The target was ClpS from a Planctomycetota bacterium, an adaptor that delivers substrates to the ATP-dependent Clp protease.

Target sequence: MAHHLSPGPRSMPPPDTVAIPKRERASQSQRHPGWRVVLFNDDVNAIEMVILALQKAASLSLEVAEMVAQEAHLEGSAVVKRGLNEEDAAIMCGNLKRYSRIPGLTPGVTAVPEIDD

The binder was a nanobody, with this starting sequence: QVQLVESGGGLVQSGDSLRLSCTASGRSISIYTIGWYRQAPGKRRELVADILINGDTYYADSVKGRFTISRDNTKDTVYLQMNSLKPEDTAVYYCNAPKFDDPENYWGKGTQVTVSS

Backbone model:
Amino acid sequence: MAHHLSPGPRSMPPPDTVAIPKRERASQSQRHPGWRVVLFNDDVNAIEMVILALQKAASLSLEVAEMVAQEAHLEGSAVVKRGLNEEDAAIMCGNLKRYSRIPGLTPGVTAVPEIDD
Amino acid sequence: QVQLVESGGGLVQSGDSLRLSCTASGRSISIYTIGWYRQAPGKRRELVADILINGDTYYADSVKGRFTISRDNTKDTVYLQMNSLKPEDTAVYYCNAPKFDDPENYWGKGTQVTVSS
Repeated sequence: MAHHLSPGPRSMPPPDTVAIPKRERASQSQRHPGWRVVLFNDDVNAIEMVILALQKAASLSLEVAEMVAQEAHLEGSAVVKRGLNEEDAAIMCGNLKRYSRIPGLTPGVTAVPEIDD
Repeated sequence: QVQLVESGGGLVQSGDSLRLSCTASGRSISIYTIGWYRQAPGKRRELVADILINGDTYYADSVKGRFTISRDNTKDTVYLQMNSLKPEDTAVYYCNAPKFDDPENYWGKGTQVTVSS
């Protein structure tokens, strides 16, 4: 039943449309942060499952996971993690959904990968 | 990208056991939650068992007590031990790893399990 849902990261704006300092790409390993994961608020997933997902799928401490969950609730969204490549950001979003869901009851959180300026 | 290959299906008699394997290549299985799904003829694909990165598990009610999901990250493999098989367990079994915005991403090709009485 889980059909493809969202428009996908390929529609994200290019990161170099403004006066961003020119940076040359050096290697794949960690030269330049590229992507972040953004968690969106919802009113259907249990907060305890959201916090667990942030700890386990994004490797956040309990305190940071609680702060991120609260920020998403209060502001509508929150950044979970930065400095990821595109594929790893997308994987983290999938794992966050899987950790936070209660099969048959709640769907798990919505998180998206975004280019990080 | 990760590729998933299921194996271990076959024709067995009611009451028999089978062990399915889902082996990952391209990326380590350790970074994914993995689910086993099955689809019987004329039915929707259904979640059978799920294993999170930390080893926590979920089982559908129809298989609780008979099926056991486990992971061995050193072999890049997730297993589904299926005991006390019944004709209603006849289906194609698929393993799946999550990724944002790609509902067909990271599915295996499936392995047929047929349980005769």

The site centered on a helical stretch of the target from Glu87 to Tyr99, flanked by Lys56 and Ala57 in another helix, Arg101 and Pro103 in a loop, and Ala111 to Pro113 in a strand. Numbering runs sequentially along each chain and follows no antibody scheme. All structures and binding effects were computed rather than measured, and may be mistaken. Each step edited the baseline, meaning the best design so far.

The first step was Pro98→Leu in the binder's CDR3, where the proline lay against the target's Gly94, Asn95 and Arg98. Predicted binding was weaker. The variant could not be placed reliably on the target, so its contacts were unknown. Proline is compact and restrains the backbone, and leucine may have fallen short in either respect.

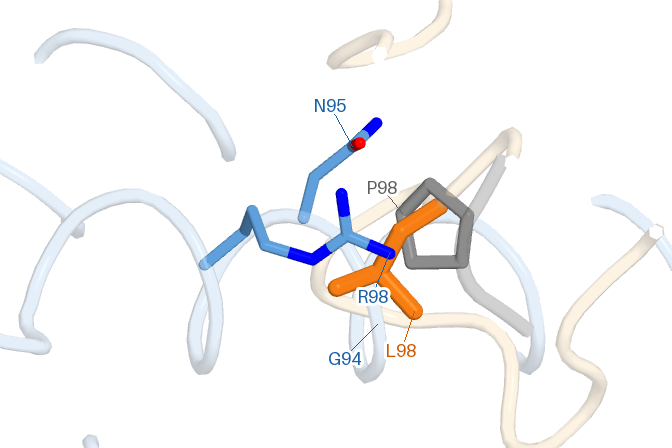
Pro98→Leu laid onto the baseline pose near target Gly94, Asn95 and Arg98, with the old side chain gray, the new one orange and target residues blue. In every panel, a dashed line is a polar contact in that particular model; the description keeps to bonds found in a majority of the models.

Ile53→Phe changed a CDR2 residue that rested on the target's Tyr99 and made a backbone hydrogen bond to it. The predicted effect was negative, and no dependable pose emerged. A rigid ring may not have fitted where the branched isoleucine did.

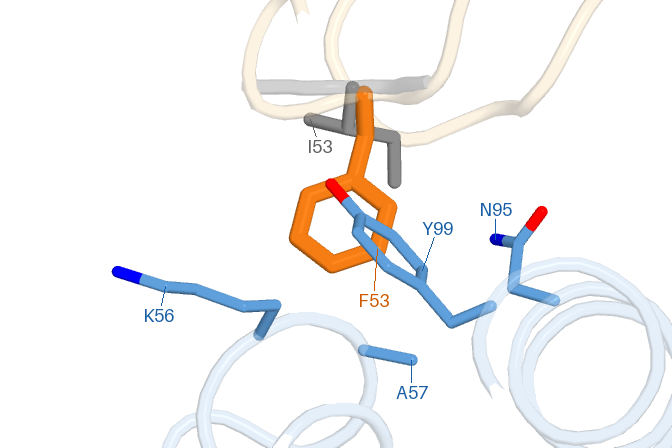
Ile53→Phe laid onto the baseline pose, with target Lys56, Ala57, Asn95 and Tyr99.

Next came Asn54→Asp at the neighboring CDR2 position, which also touched the target's Tyr99 and formed a backbone hydrogen bond with it. Predicted binding became much stronger, and the variant became the baseline. Aspartate kept those contacts, added hydrogen bonding to Tyr99, and lay against the target's Lys56 in a salt bridge. It probably succeeded by supplying a complementary charge with almost no change in shape.

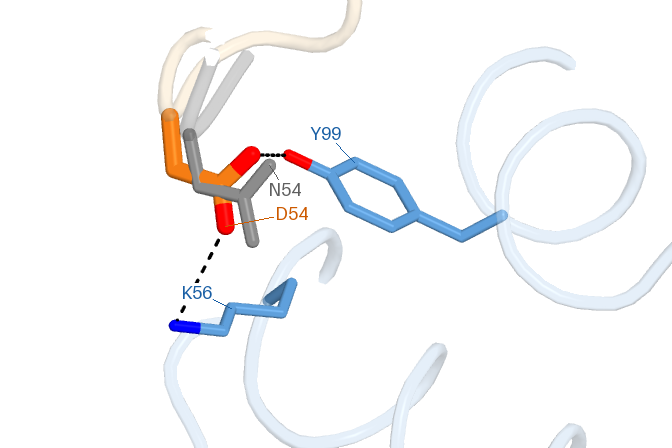
Asn54→Asp with target Lys56 and Tyr99.

In CDR1, Arg27→Tyr replaced a residue that formed salt bridges with the target's Glu87 and Asp88. The predicted effect was strongly negative. Tyrosine still leaned on Glu87, but a neutral ring apparently could not substitute for a positive charge beside this acidic pair.

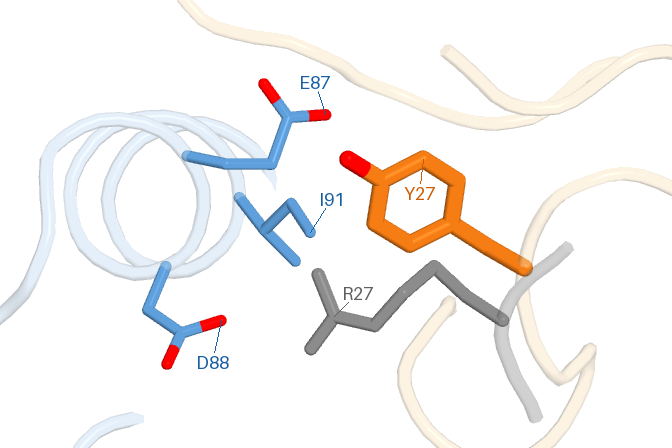
Arg27→Tyr with target Glu87, Asp88 and Ile91.

Pro98→Tyr returned to the CDR3 proline, which in this baseline touched the target's Gly94 and Arg98. Predicted binding was far weaker, with no trustworthy pose. Glycine lets a partner come very close to a helix, so there may have been little room for a large side chain.

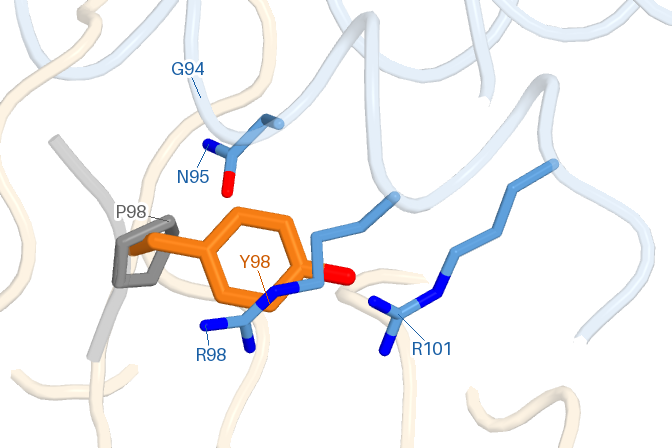
Pro98→Tyr laid onto the baseline pose, with target Gly94, Asn95, Arg98 and Arg101.

The following step, Leu52→Phe, altered a CDR2 side chain that sat against the target's Tyr99. The predicted effect was positive, and the edit joined Asp54 in the baseline. Phenylalanine reached the target's Arg98 as well as Tyr99, plausibly because a flat ring suits both aromatic and guanidinium neighbors. Elsewhere, the binder's Tyr37 gained a hydrogen bond to target Arg101 and its Ile53 met target Asn95, while its Thr33 lost touch with Tyr99.

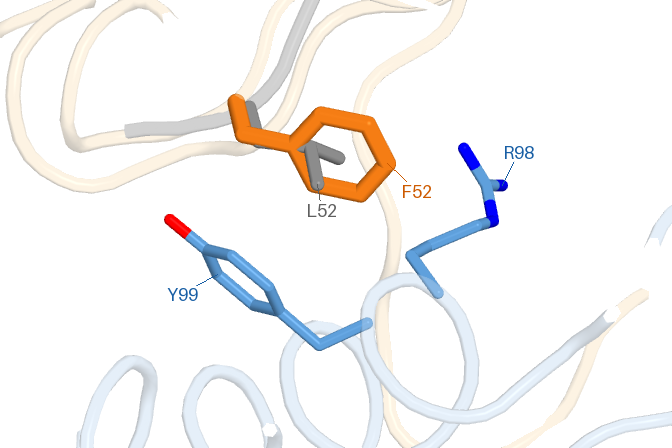
Leu52→Phe with target Arg98 and Tyr99.

Tyr106→Met changed a CDR3 residue that only grazed the target's Glu87 in this baseline. Predicted binding was essentially unchanged, and the tyrosine was retained. Methionine made no lasting contact with the target, which suggested that the position contributed little.

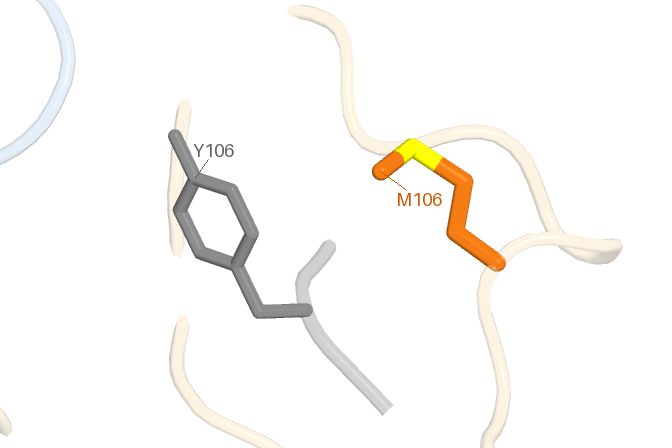
Tyr106→Met with the old binder laid onto the new pose and no target residue close enough to draw.

Thr33→Tyr was made in CDR1, where threonine hydrogen-bonded to the target's Asn95 through both backbone and side chain, and touched Arg98. The result was much weaker predicted binding. The nanobody adopted a different pose, with tyrosine against the target's Cys93, Gly94 and Lys97. The ring was probably too large for the place that the small polar threonine had occupied.

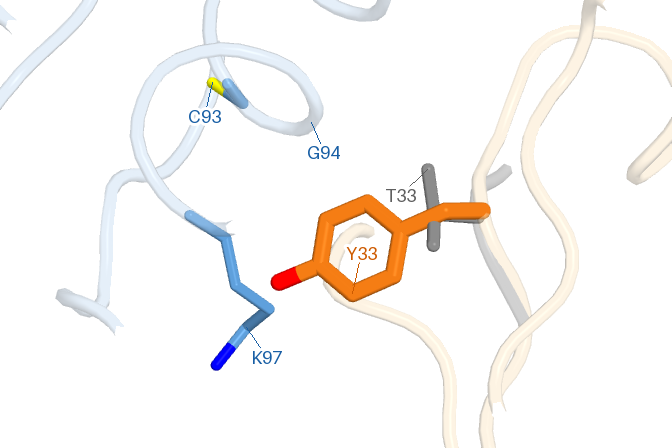
Thr33→Tyr with the old binder laid onto the new pose, showing target Cys93, Gly94 and Lys97.

Phe100→Pro replaced a CDR3 residue that covered the target's Ala90, Cys93, Val112 and Pro113 and shared a main-chain hydrogen bond with Ala90. Predicted binding weakened. Proline touched only the target's Cys93 and Gly94, and the binder's Ile53 lost contact with Asn95. The shorter reach toward the hydrophobic strand residues was a likely cause, and proline also has no backbone NH to donate.

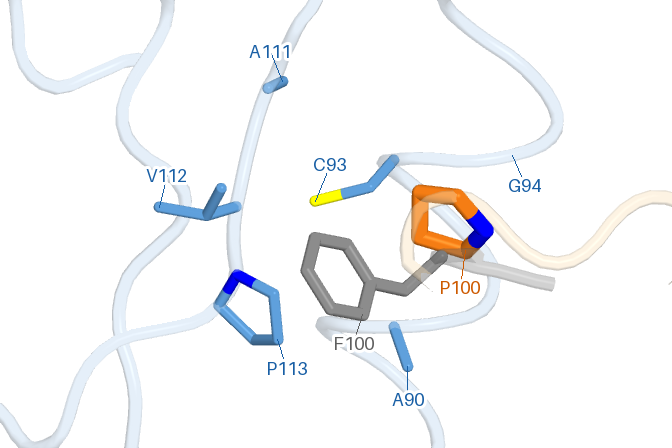
Phe100→Pro with target Ala90, Cys93, Gly94, Ala111, Val112 and Pro113.

At the end of CDR2, Tyr58→Pro removed a ring that lay against the target's Pro103. The predicted effect was large and negative. The new proline had no stable contact with the target. Aromatic rings stack well on proline, so that loss probably mattered, though the edit may also have distorted the binder's backbone.

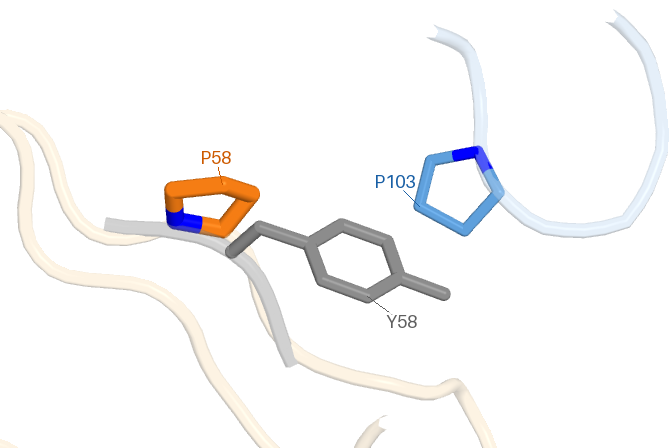
Tyr58→Pro with target Pro103.

Pro98→Tyr was then tried on the baseline containing Phe52, where the binder's proline still met the target's Gly94 and Arg98. Once more the predicted effect was strongly negative and the pose uncertain. The change in CDR2 had evidently not made tyrosine any easier to accommodate.

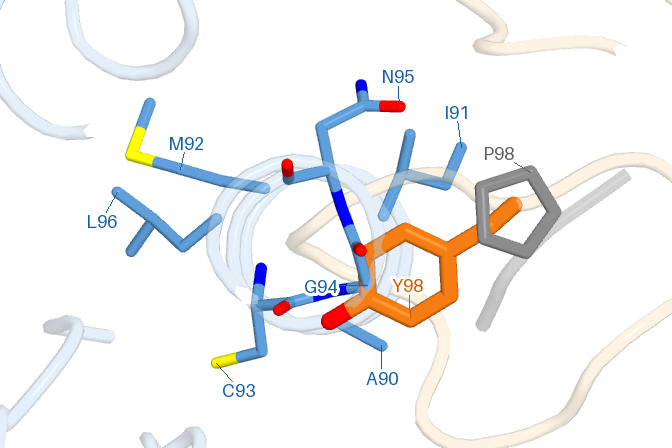
Pro98→Tyr laid onto the baseline pose, with target residues Ala90 through Leu96.

Arg27→Glu reversed the charge of the CDR1 residue that lay against the target's Glu87 and formed salt bridges with it and Asp88. Predicted binding was far weaker. Glutamate held no steady contact, the pose shifted, and the binder's Asp54 no longer nestled against target Lys56. Repulsion may have contributed, but since neutral tyrosine also fared badly, the missing positive charge was the likely common cause.

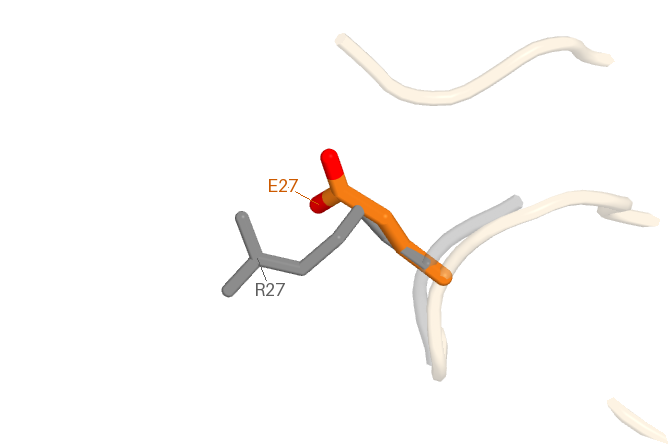
Arg27→Glu with the old binder laid onto the new pose and no target residue close enough to draw.

In CDR3, Asn105→Asp changed a residue that just brushed the target's Arg98. Predicted binding was stronger, and the baseline now carried this edit too. Aspartate formed a salt bridge with Arg98, the probable source of the gain. The binder's Lys99 also acquired a main-chain hydrogen bond with target Ile91, while its Phe100 gave up both packing and hydrogen bonding with Ala90, and its Ile53 lost contact with Asn95. Those particular contacts therefore seemed dispensable.

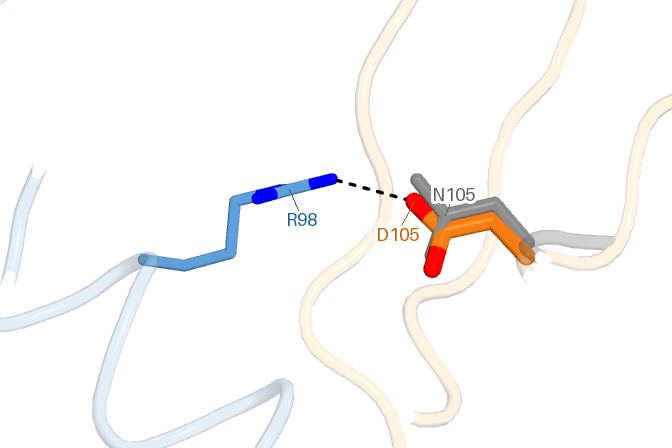
Asn105→Asp with target Arg98.

Pro98→Leu was revisited on this baseline, with the CDR3 proline still against the target's Gly94 and Arg98. The predicted effect was sharply negative, and the variant again had no reliable placement. The results with both leucine and tyrosine suggested a need for proline's small size or rigidity, without separating the two.

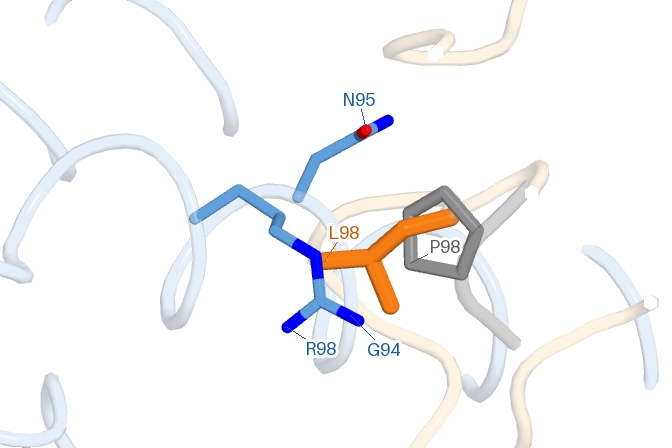
Pro98→Leu laid onto the baseline pose, with target Gly94, Asn95 and Arg98.

Asp102→Gly removed a CDR3 side chain that formed a salt bridge with the target's Arg98. The edit gave weaker predicted binding. Glycine made no persistent contact, and a new contact between the binder's Ile31 and target Ile91 did not compensate. Arg98 seemed to favor this acid even with the binder's Asp105 present, although glycine may also have loosened the loop.

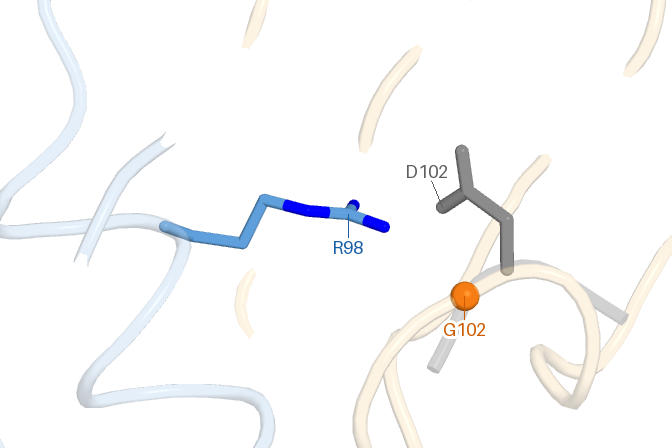
Asp102→Gly with target Arg98.

Thr33→His revisited the CDR1 threonine that hydrogen-bonded to the target's Asn95 and touched Arg98. Predicted binding was much weaker, and no convincing pose was found. Histidine, like tyrosine, can form hydrogen bonds, so the size and shape of the rings were the more likely problem.

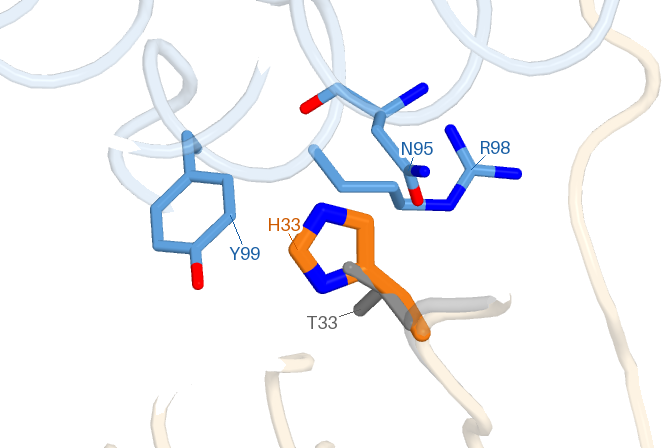
Thr33→His laid onto the baseline pose, with target Asn95, Arg98 and Tyr99.

The best design overall combined Asn54→Asp, Leu52→Phe and Asn105→Asp. Its predicted binding was far stronger than that of the starting nanobody, and its interface was modelled with confidence.

Final sequence: QVQLVESGGGLVQSGDSLRLSCTASGRSISIYTIGWYRQAPGKRRELVADIFIDGDTYYADSVKGRFTISRDNTKDTVYLQMNSLKPEDTAVYYCNAPKFDDPEDYWGKGTQVTVSS

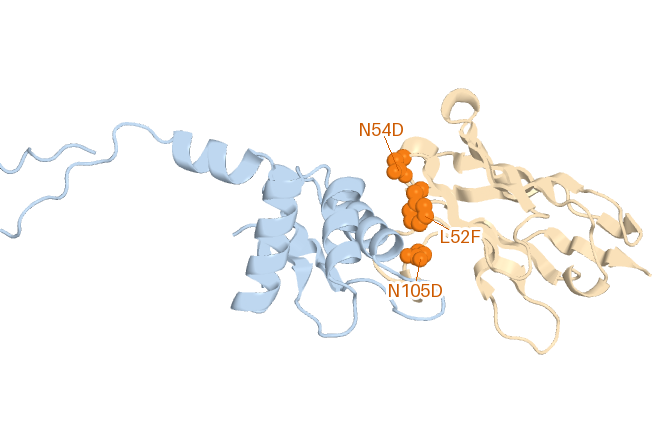
The final complex, with the target pale blue, the binder pale orange and the side chains that differ from the start as orange spheres.

The predictions favored a binder that matched this target's charges. The acidic target pair Glu87 and Asp88 called for a positive side chain, supplied by binder Arg27. The basic target residues called for acids: binder Asp54 for Lys56, and binder Asp102 and Asp105 for Arg98. Binder Asp50 paired with target Arg101, though it was never edited.

Aromatic rings were favored at binder Phe52 against target Arg98 and Tyr99, at Tyr58 against target Pro103, and at Phe100 against target Val112 and Pro113. Close to the central helix, the predictions preferred the binder's existing compact residues: Thr33 for hydrogen bonding to target Asn95, Pro98 over target Gly94, and Ile53 beside target Tyr99. Binder position 106 tolerated methionine. The changes to avoid were larger side chains at binder positions 33, 53 and 98, proline in place of the rings at 58 and 100, and removal or reversal of a paired charge.